Client: The target is a bacterial HIT domain-containing protein: MRYPCTFCQIVSGETKAEIVYEDDEVLVFRNRLDWVPVMLLVIPKQHVTQEELWRDMGRVGEIAVRMGQEHCPKGFRLVSNFGLEALQSQEHGHVHVLGGAFLGEYA

The starting minibinder is: SLVKEVSERNLKIMRQVVEKIKEDPDPEKTLEFMKKISGGEKSQYEVIKEDENTLMFKQTFVETDEKPYLFIVTFFIEFDRKTKEARIRRGG

This is the structural model for those sequences.
């Protein structure tokens, strides 16, 4: 069974989200989880794969850094997961901004 | 908090799915079981890998009705057909 892309639904407004930043090409929303104080998702509005995004970032990279600086002034980590062993959960390309606490080691 | 409650509930469900897989590692029956015990339209279930060595499932929960509006919680279940071991992992 195939499901519609949740990130595309957020871009269209069909799915509500806590939107932090938006322009013509990029949308940033907050995913509130219990293991990290700040998790933002910086996404292109266009549905592209993670590989396609990282081949042509447009303004996603600069906005991800800006969001990290604004929301996590003591430090932040930018993460994109690629493939199954990295537990990529969404096909729509995105960059996580993580912070608000000591984040620990990689993996 | 609502995120913590949902995460704990989904983890408990994933543990039950692990027990089902260990008893009968059939991907279609496992998906039916996941849908049956999870309930609700906020969850998505997929078989993401199936070969002679491995079965993997993804469960994604999306909350949009309660403030803070959005949280997305994802769990993966990996079952090794040779060792009959299962692991639950929380996705990013």
């Amino acid at each position: 069974m195939r499901y519609p892309c949740t990130f595309c639904q957020i871009v269209s407004g069909e799915t509500k989200a806590e939107i932090v930043y938006e322009d013509d090409e990029v949308l940033v929303f907050r995913n509130r989880l219990d293991w990290v104080p700040v998790m933002l998702l910086v996404i292109p509005k266009q549905h592209v794969t993670q590989e396609e995004l990282w081949r042509d970032m447009g303004r996603v990279g600069e906005i991800a850094v800006r969001m990290g600086q604004e929301h996590c002034p003591k430090g932040f980590r930018l993460v994109s997961n690629f493939g199954l062993e990295a537990l990529q959960s969404q096909e729509h390309g995105h960059v996580h901004v993580l912070g608000g606490a000591f984040l620990g080691e990689y993996a | 908090s609502l995120v913590k409650e949902v995460s704990e509930r989904n983890l408990k469900i994933m543990r039950q799915v692990v027990e089902k897989i260990k008893e009968d590692p059939d991907p279609e029956k496992t998906l039916e079981f996941m849908k049956k015990i999870s309930g609700g339209e906020k969850s998505q279930y997929e078989v993401i890998k199936e070969d002679e060595n491995t079965l993997m499932f993804k469960q994604t929960f999306v909350e949009t009705d309660e403030k803070p509006y959005l949280f997305i919680v994802t769990f993966f279940i990996e079952f090794d057909r040779k060792t009959k071991e299962a692991r639950i992992r929380r996705g990013g």

Consultant: All structures and binding outcomes here come from computed models of the complex, not from measurements.

Client: Would Q44L+M56S be a step backward for this binder?

Consultant: Yes, predicted binding worsens. Binder Leu44 still rests against target Tyr3, but Ser56 loses methionine's contact with target Leu84, and binder Lys49 lets go of it too. Uncovering that leucine may be the cost. The starting design remains the template, the best so far on which each variant is built.

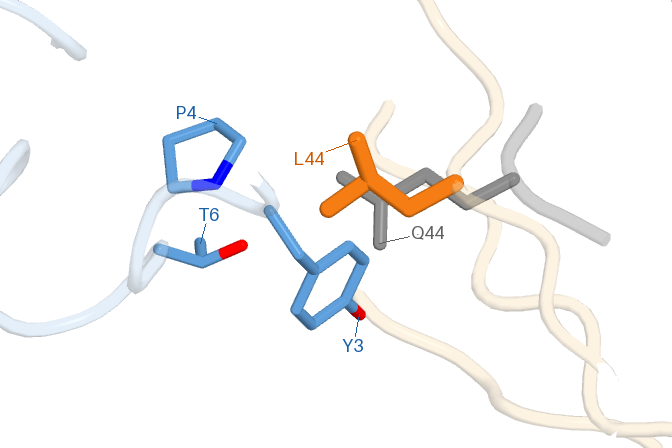
Q44L near target Tyr3, Pro4 and Thr6, with the old side chain gray, the new one orange and target residues blue. In every panel, a dashed line is a polar contact in that particular model; the description keeps to bonds found in a majority of the models.

Client: Is Q44V+I72T harmful or helpful to the complex?

Consultant: Very harmful, the models suggest. In the template, Gln44 lies against target Tyr3 and the Ile72 backbone hydrogen-bonds to target Asn31. The variant has no reliable placement, so neither mutation can be singled out.

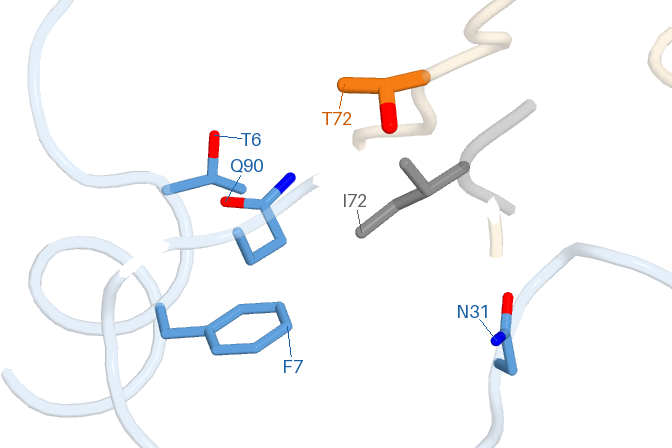
I72T near target Thr6, Phe7, Asn31 and Gln90.

Client: Should I prioritize F76S when choosing which binders to make?

Consultant: No, predicted binding falls sharply. Phe76, on the binder's third strand, covers target Leu87 and Ser89, and with serine the binder no longer docks convincingly. A small polar group probably cannot replace the ring's nonpolar surface.

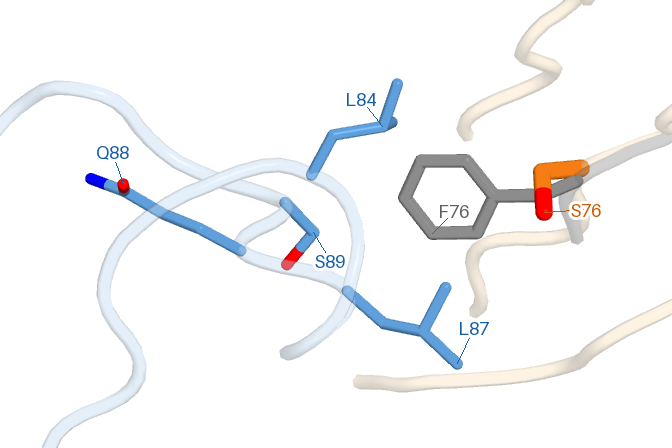
F76S laid onto the template's pose, near target Leu84, Leu87 and Ser89.

Client: With F71L+T74I, is binding tightened or loosened?

Consultant: Greatly loosened, by the look of the prediction. On the template's third strand, Phe71 only grazes target Asn31 and Arg32, while Thr74 sits against target Ser89. The variant's position is too uncertain to read new contacts.

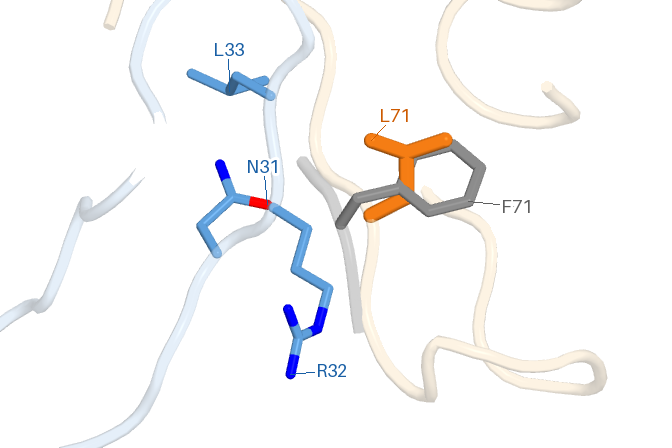
F71L near target Asn31, Arg32 and Leu33.

Client: Comment on whether M56L+T74L favours or disfavours binding.

Consultant: It strongly disfavours modelled binding, leaving no dependable complex. Binder Met56 originally meets target Leu84, and leucine keeps it nonpolar. I suspect the swap of small, polar Thr74 beside target Ser89 more, though it is not isolated.

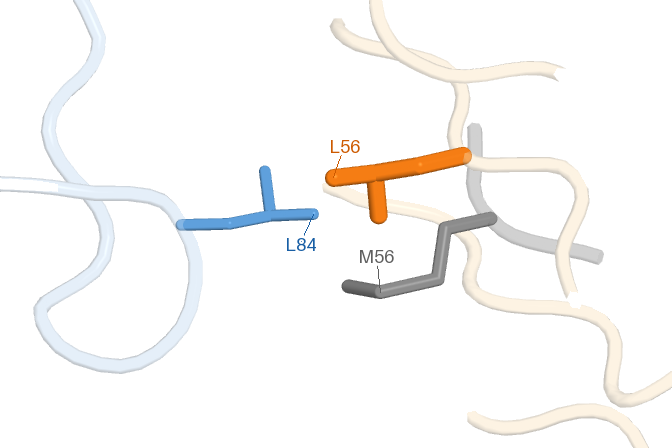
M56L near target Leu84.

Client: Does Q44L+I72N weaken the interaction?

Consultant: Yes, severely in the prediction, with no trustworthy docking. Leu44 still reaches target Tyr3 in Q44L+M56S, which casts suspicion on Asn72. Although binder Ile72 bonds to target Asn31 through its backbone, its nonpolar side chain may help seat the strand.

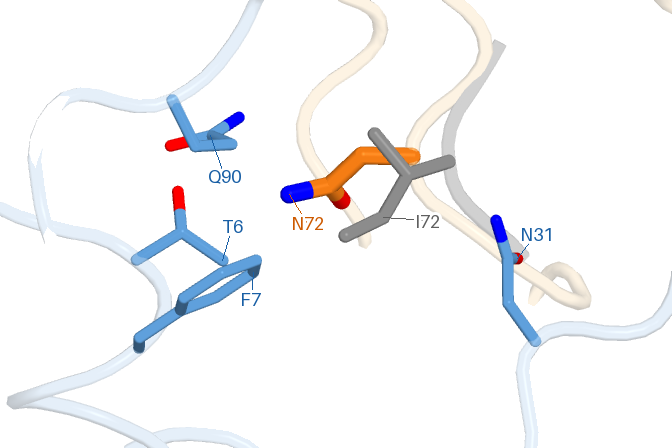
I72N laid onto the template's pose, near target Thr6, Phe7 and Asn31.

Client: Would S7L+V62G be a step backward?

Consultant: Yes, computed binding worsens. Position 7, in the binder's first helix, skims target Asp34 either way, but Gly62 gives up valine's contact with target Thr6. Binder Leu70 also leaves target Ala17 and Phe29, and new contacts elsewhere apparently fail to compensate. Glycine may loosen the second strand.

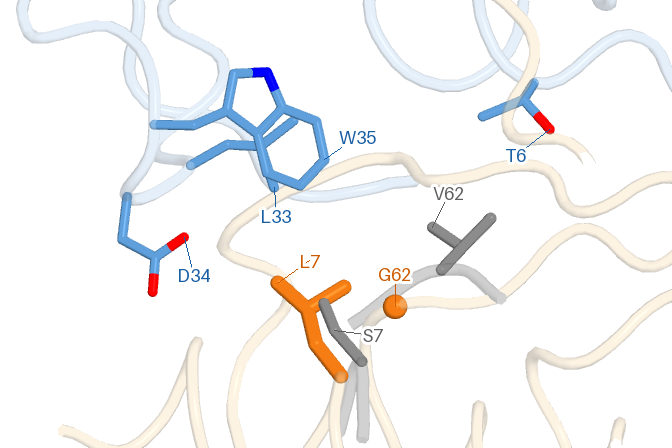
S7L+V62G with target Thr6, Leu33, Asp34 and Trp35.

Client: Is T74K+F76M harmful or helpful?

Consultant: Harmful, by a large predicted margin, and no clear binding arrangement emerges. The binder acquires a long, charged side chain where it met target Ser89 and loses its ring against target Leu87. Either could be responsible.

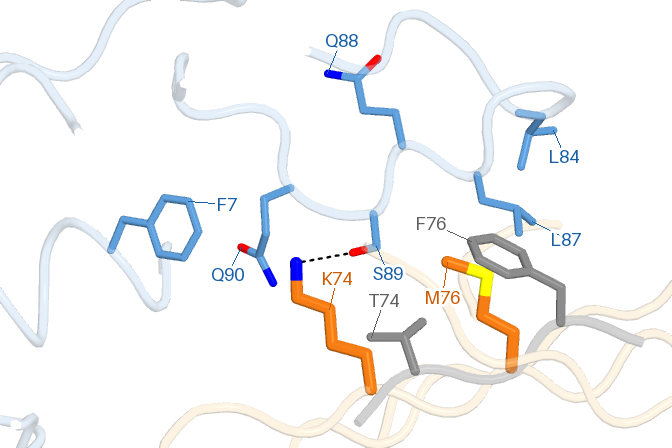
T74K+F76M near target Phe7, Leu84, Leu87 and Ser89.

Client: Should I prioritize V3E+I72S?

Consultant: No, expected binding drops steeply, and the binder cannot be placed reliably. Its helical Val3 normally leans on target Leu33 and Asp34, where glutamate might be repelled. Ser72 is also another polar replacement for isoleucine, so both mutations are suspect.

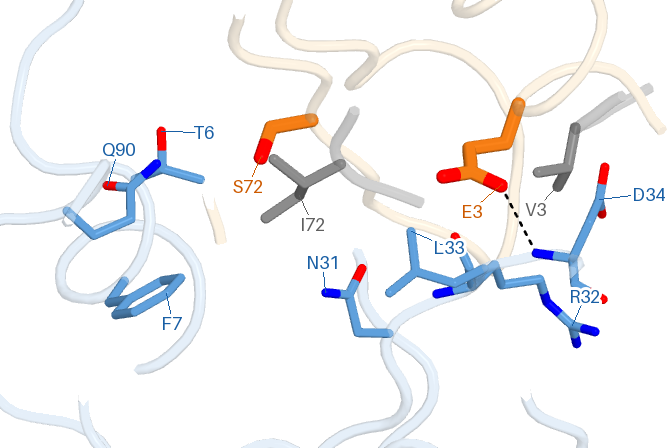
V3E+I72S with target Phe7, Asn31, Leu33 and Asp34.

Client: With V62F+F76H, is binding tightened or loosened?

Consultant: Loosened, going by the model. Binder Phe62 loses valine's contact with target Thr6, while His76 keeps target Leu87 but not Ser89. The complex still forms in the prediction, hinting that a ring at 76 preserves some packing that serine cannot.

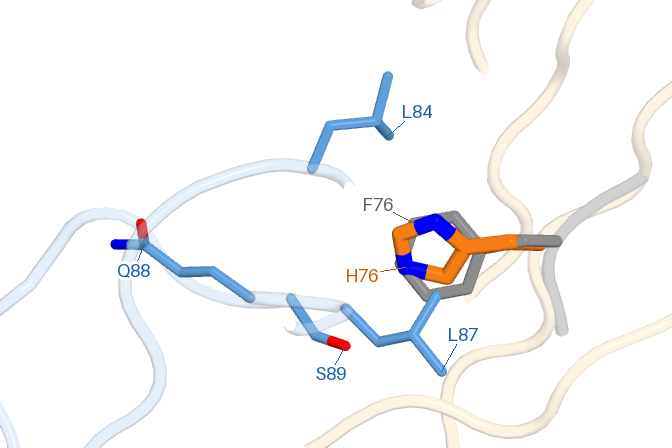
F76H near target Leu84, Leu87 and Ser89.

Client: Comment on whether F71V favours or disfavours binding.

Consultant: It does neither in the predictions, so the template stays. Valine, like phenylalanine, only brushes target Asn31 and Arg32. This ring seems dispensable, which points toward T74I as the trouble in F71L+T74I.

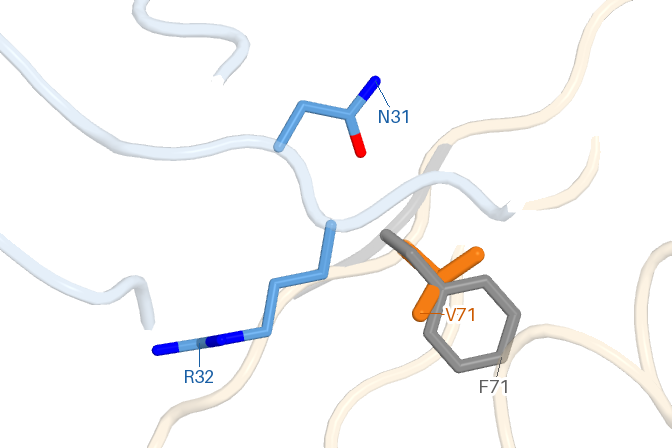
F71V near target Asn31 and Arg32.

Client: Does I48V+L70A weaken the interaction?

Consultant: No, the modelled interaction tightens, and this becomes the template. Binder Val48 keeps contact with target Leu84. Ala70 trades leucine's packing against target Ile10, Ala17 and Phe29 for a backbone-to-backbone hydrogen bond with target Lys16, while binder Ile72 now reaches Phe29. A smaller side chain may let the third strand settle closer, though the two mutations are not separated.

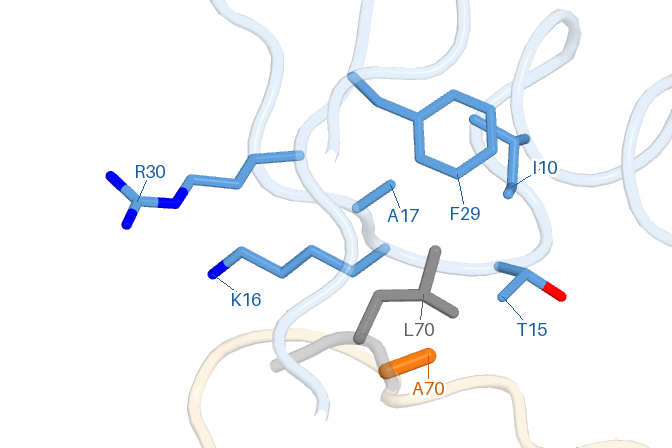
L70A near target Ile10, Lys16, Ala17 and Phe29.

Client: Would G92Y be a step backward?

Consultant: Yes, predicted binding declines. The binder's terminal Gly92 pairs its backbone with those of target Leu87 and Ser89. Tyrosine reaches target Leu33, Trp35, Met39 and His96, but that pairing goes, and binder Ile72 leaves target Phe29. Its bulk may shift the binder, outweighing the added packing.

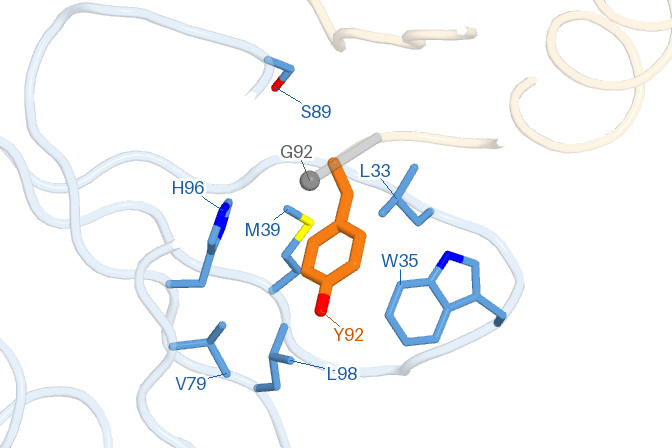
G92Y near target Leu33, Trp35, Met39, Ser89 and His96.

Client: Is S43N+V73E harmful or helpful?

Consultant: Helpful, as computed, and both mutations join the template. Binder loop position 43 stays marginal to target Tyr3, while neighbouring Gln44 gains a hydrogen bond to the backbone of target Pro4. Glu73 presses on target Leu33, which valine hardly reached. However, it sits near the like-charged target Asp34, whose salt bridge to binder Arg90 disappears, so the contacts explain the gain only partly.

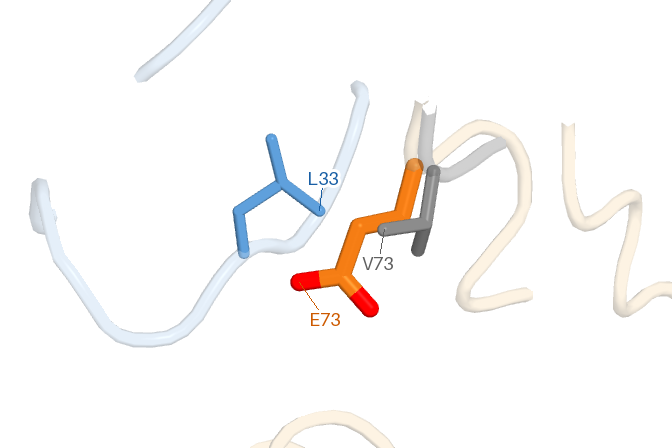
V73E near target Leu33.

Client: Should I prioritize Q44T+Y45W?

Consultant: No, modelled binding falls a long way. Both first-strand positions disengage: binder 44 loses its packing with target Tyr3 and hydrogen bonds to Pro4 and Thr6, and binder 45 loses its backbone bond to Tyr3. Binder Lys42 also releases target Glu14 and Thr15. Threonine may be too short, or tryptophan too bulky.

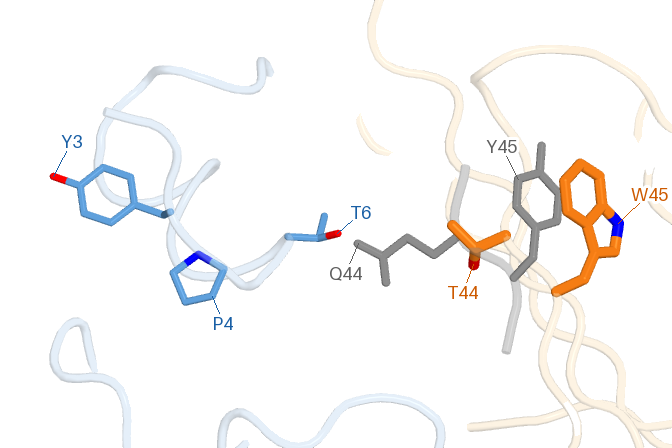
Q44T+Y45W near target Tyr3, Pro4 and Thr6.

Client: With R90F, is binding tightened or loosened?

Consultant: Seemingly neither, in the model, so the template keeps Arg90. Either side chain on the binder's fourth strand lies against target Trp35. With the salt bridge to target Asp34 already gone, the charge probably adds little.

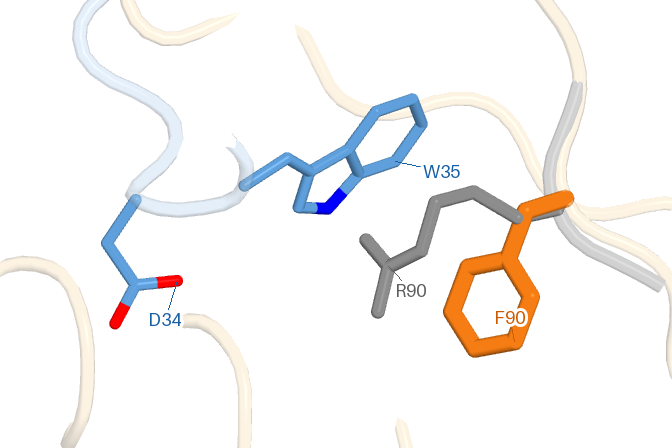
R90F near target Asp34 and Trp35.

Client: Comment on whether G92N favours or disfavours binding.

Consultant: It is predicted to do neither, and Gly92 stays. Binder Asn92 keeps a backbone hydrogen bond to target Ser89 but loses the pairing with the target backbone at Leu87 and Ser89. That loss seems tolerable, so tyrosine's penalty more likely comes from its size.

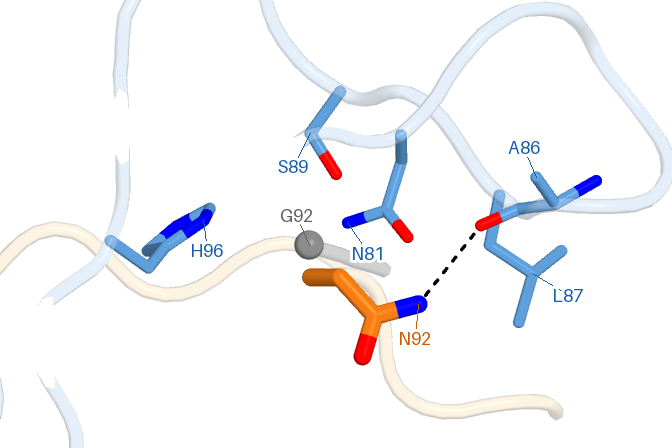
G92N near target Asn81, Leu87, Ser89 and His96.

Client: Does P68G weaken the interaction?

Consultant: No, the predicted interaction tightens, and the mutation enters the template. Binder Pro68 rests on target Arg32, whereas glycine merely skims target Lys16. Binder Asp65 and Glu66 now form salt bridges with Arg32, and binder Tyr69 contacts target Glu18. Added flexibility probably lets the acidic pair turn toward the arginine.

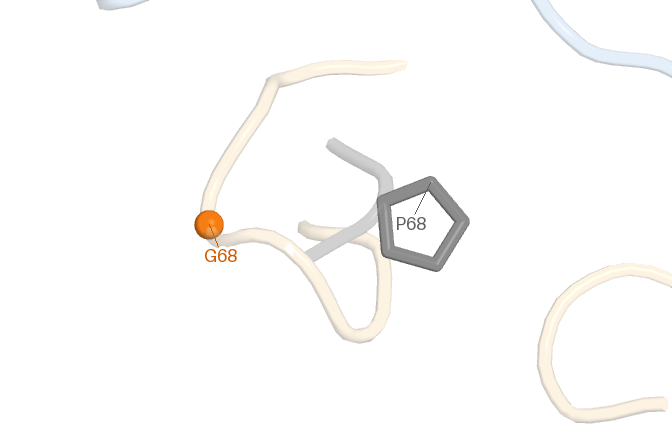
P68G, with the old binder laid onto the new pose.

Client: Which design comes out best overall?

Consultant: The one carrying S43N+I48V+P68G+L70A+V73E, predicted to bind far better than the start: SLVKEVSERNLKIMRQVVEKIKEDPDPEKTLEFMKKISGGEKNQYEVVKEDENTLMFKQTFVETDEKGYAFIETFFIEFDRKTKEARIRRGG

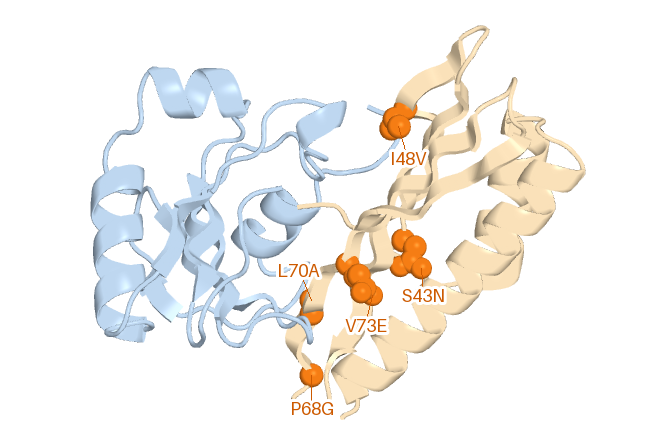
The final complex, with the target pale blue, the binder pale orange and side chains that differ from the start as orange spheres.

Client: What does this target want from a binder?

Consultant: The predictions favour a closely seated third strand: flexible Gly68, small Ala70 bonded to the backbone of target Lys16, nonpolar Ile72 against target Thr6, Phe7 and Phe29, compact Thr74 at target Ser89, and aromatic Phe76 over target Leu84 and Leu87.

Around it, they favour binder Gln44 and Tyr45 hydrogen-bonding near the target's N-terminus, nonpolar binder residues 48 and 56 covering target Leu84, and acidic binder residues 65 and 66 facing target Arg32. Binder positions 71 and 90 tolerate the single replacements tried.

On the binder, they argue against serine at 76 and tyrosine at 92. Less certainly, since these come in pairs, they disfavour polar residues at 72, larger ones at 74, and replacing Gln44, Met56 or Val62.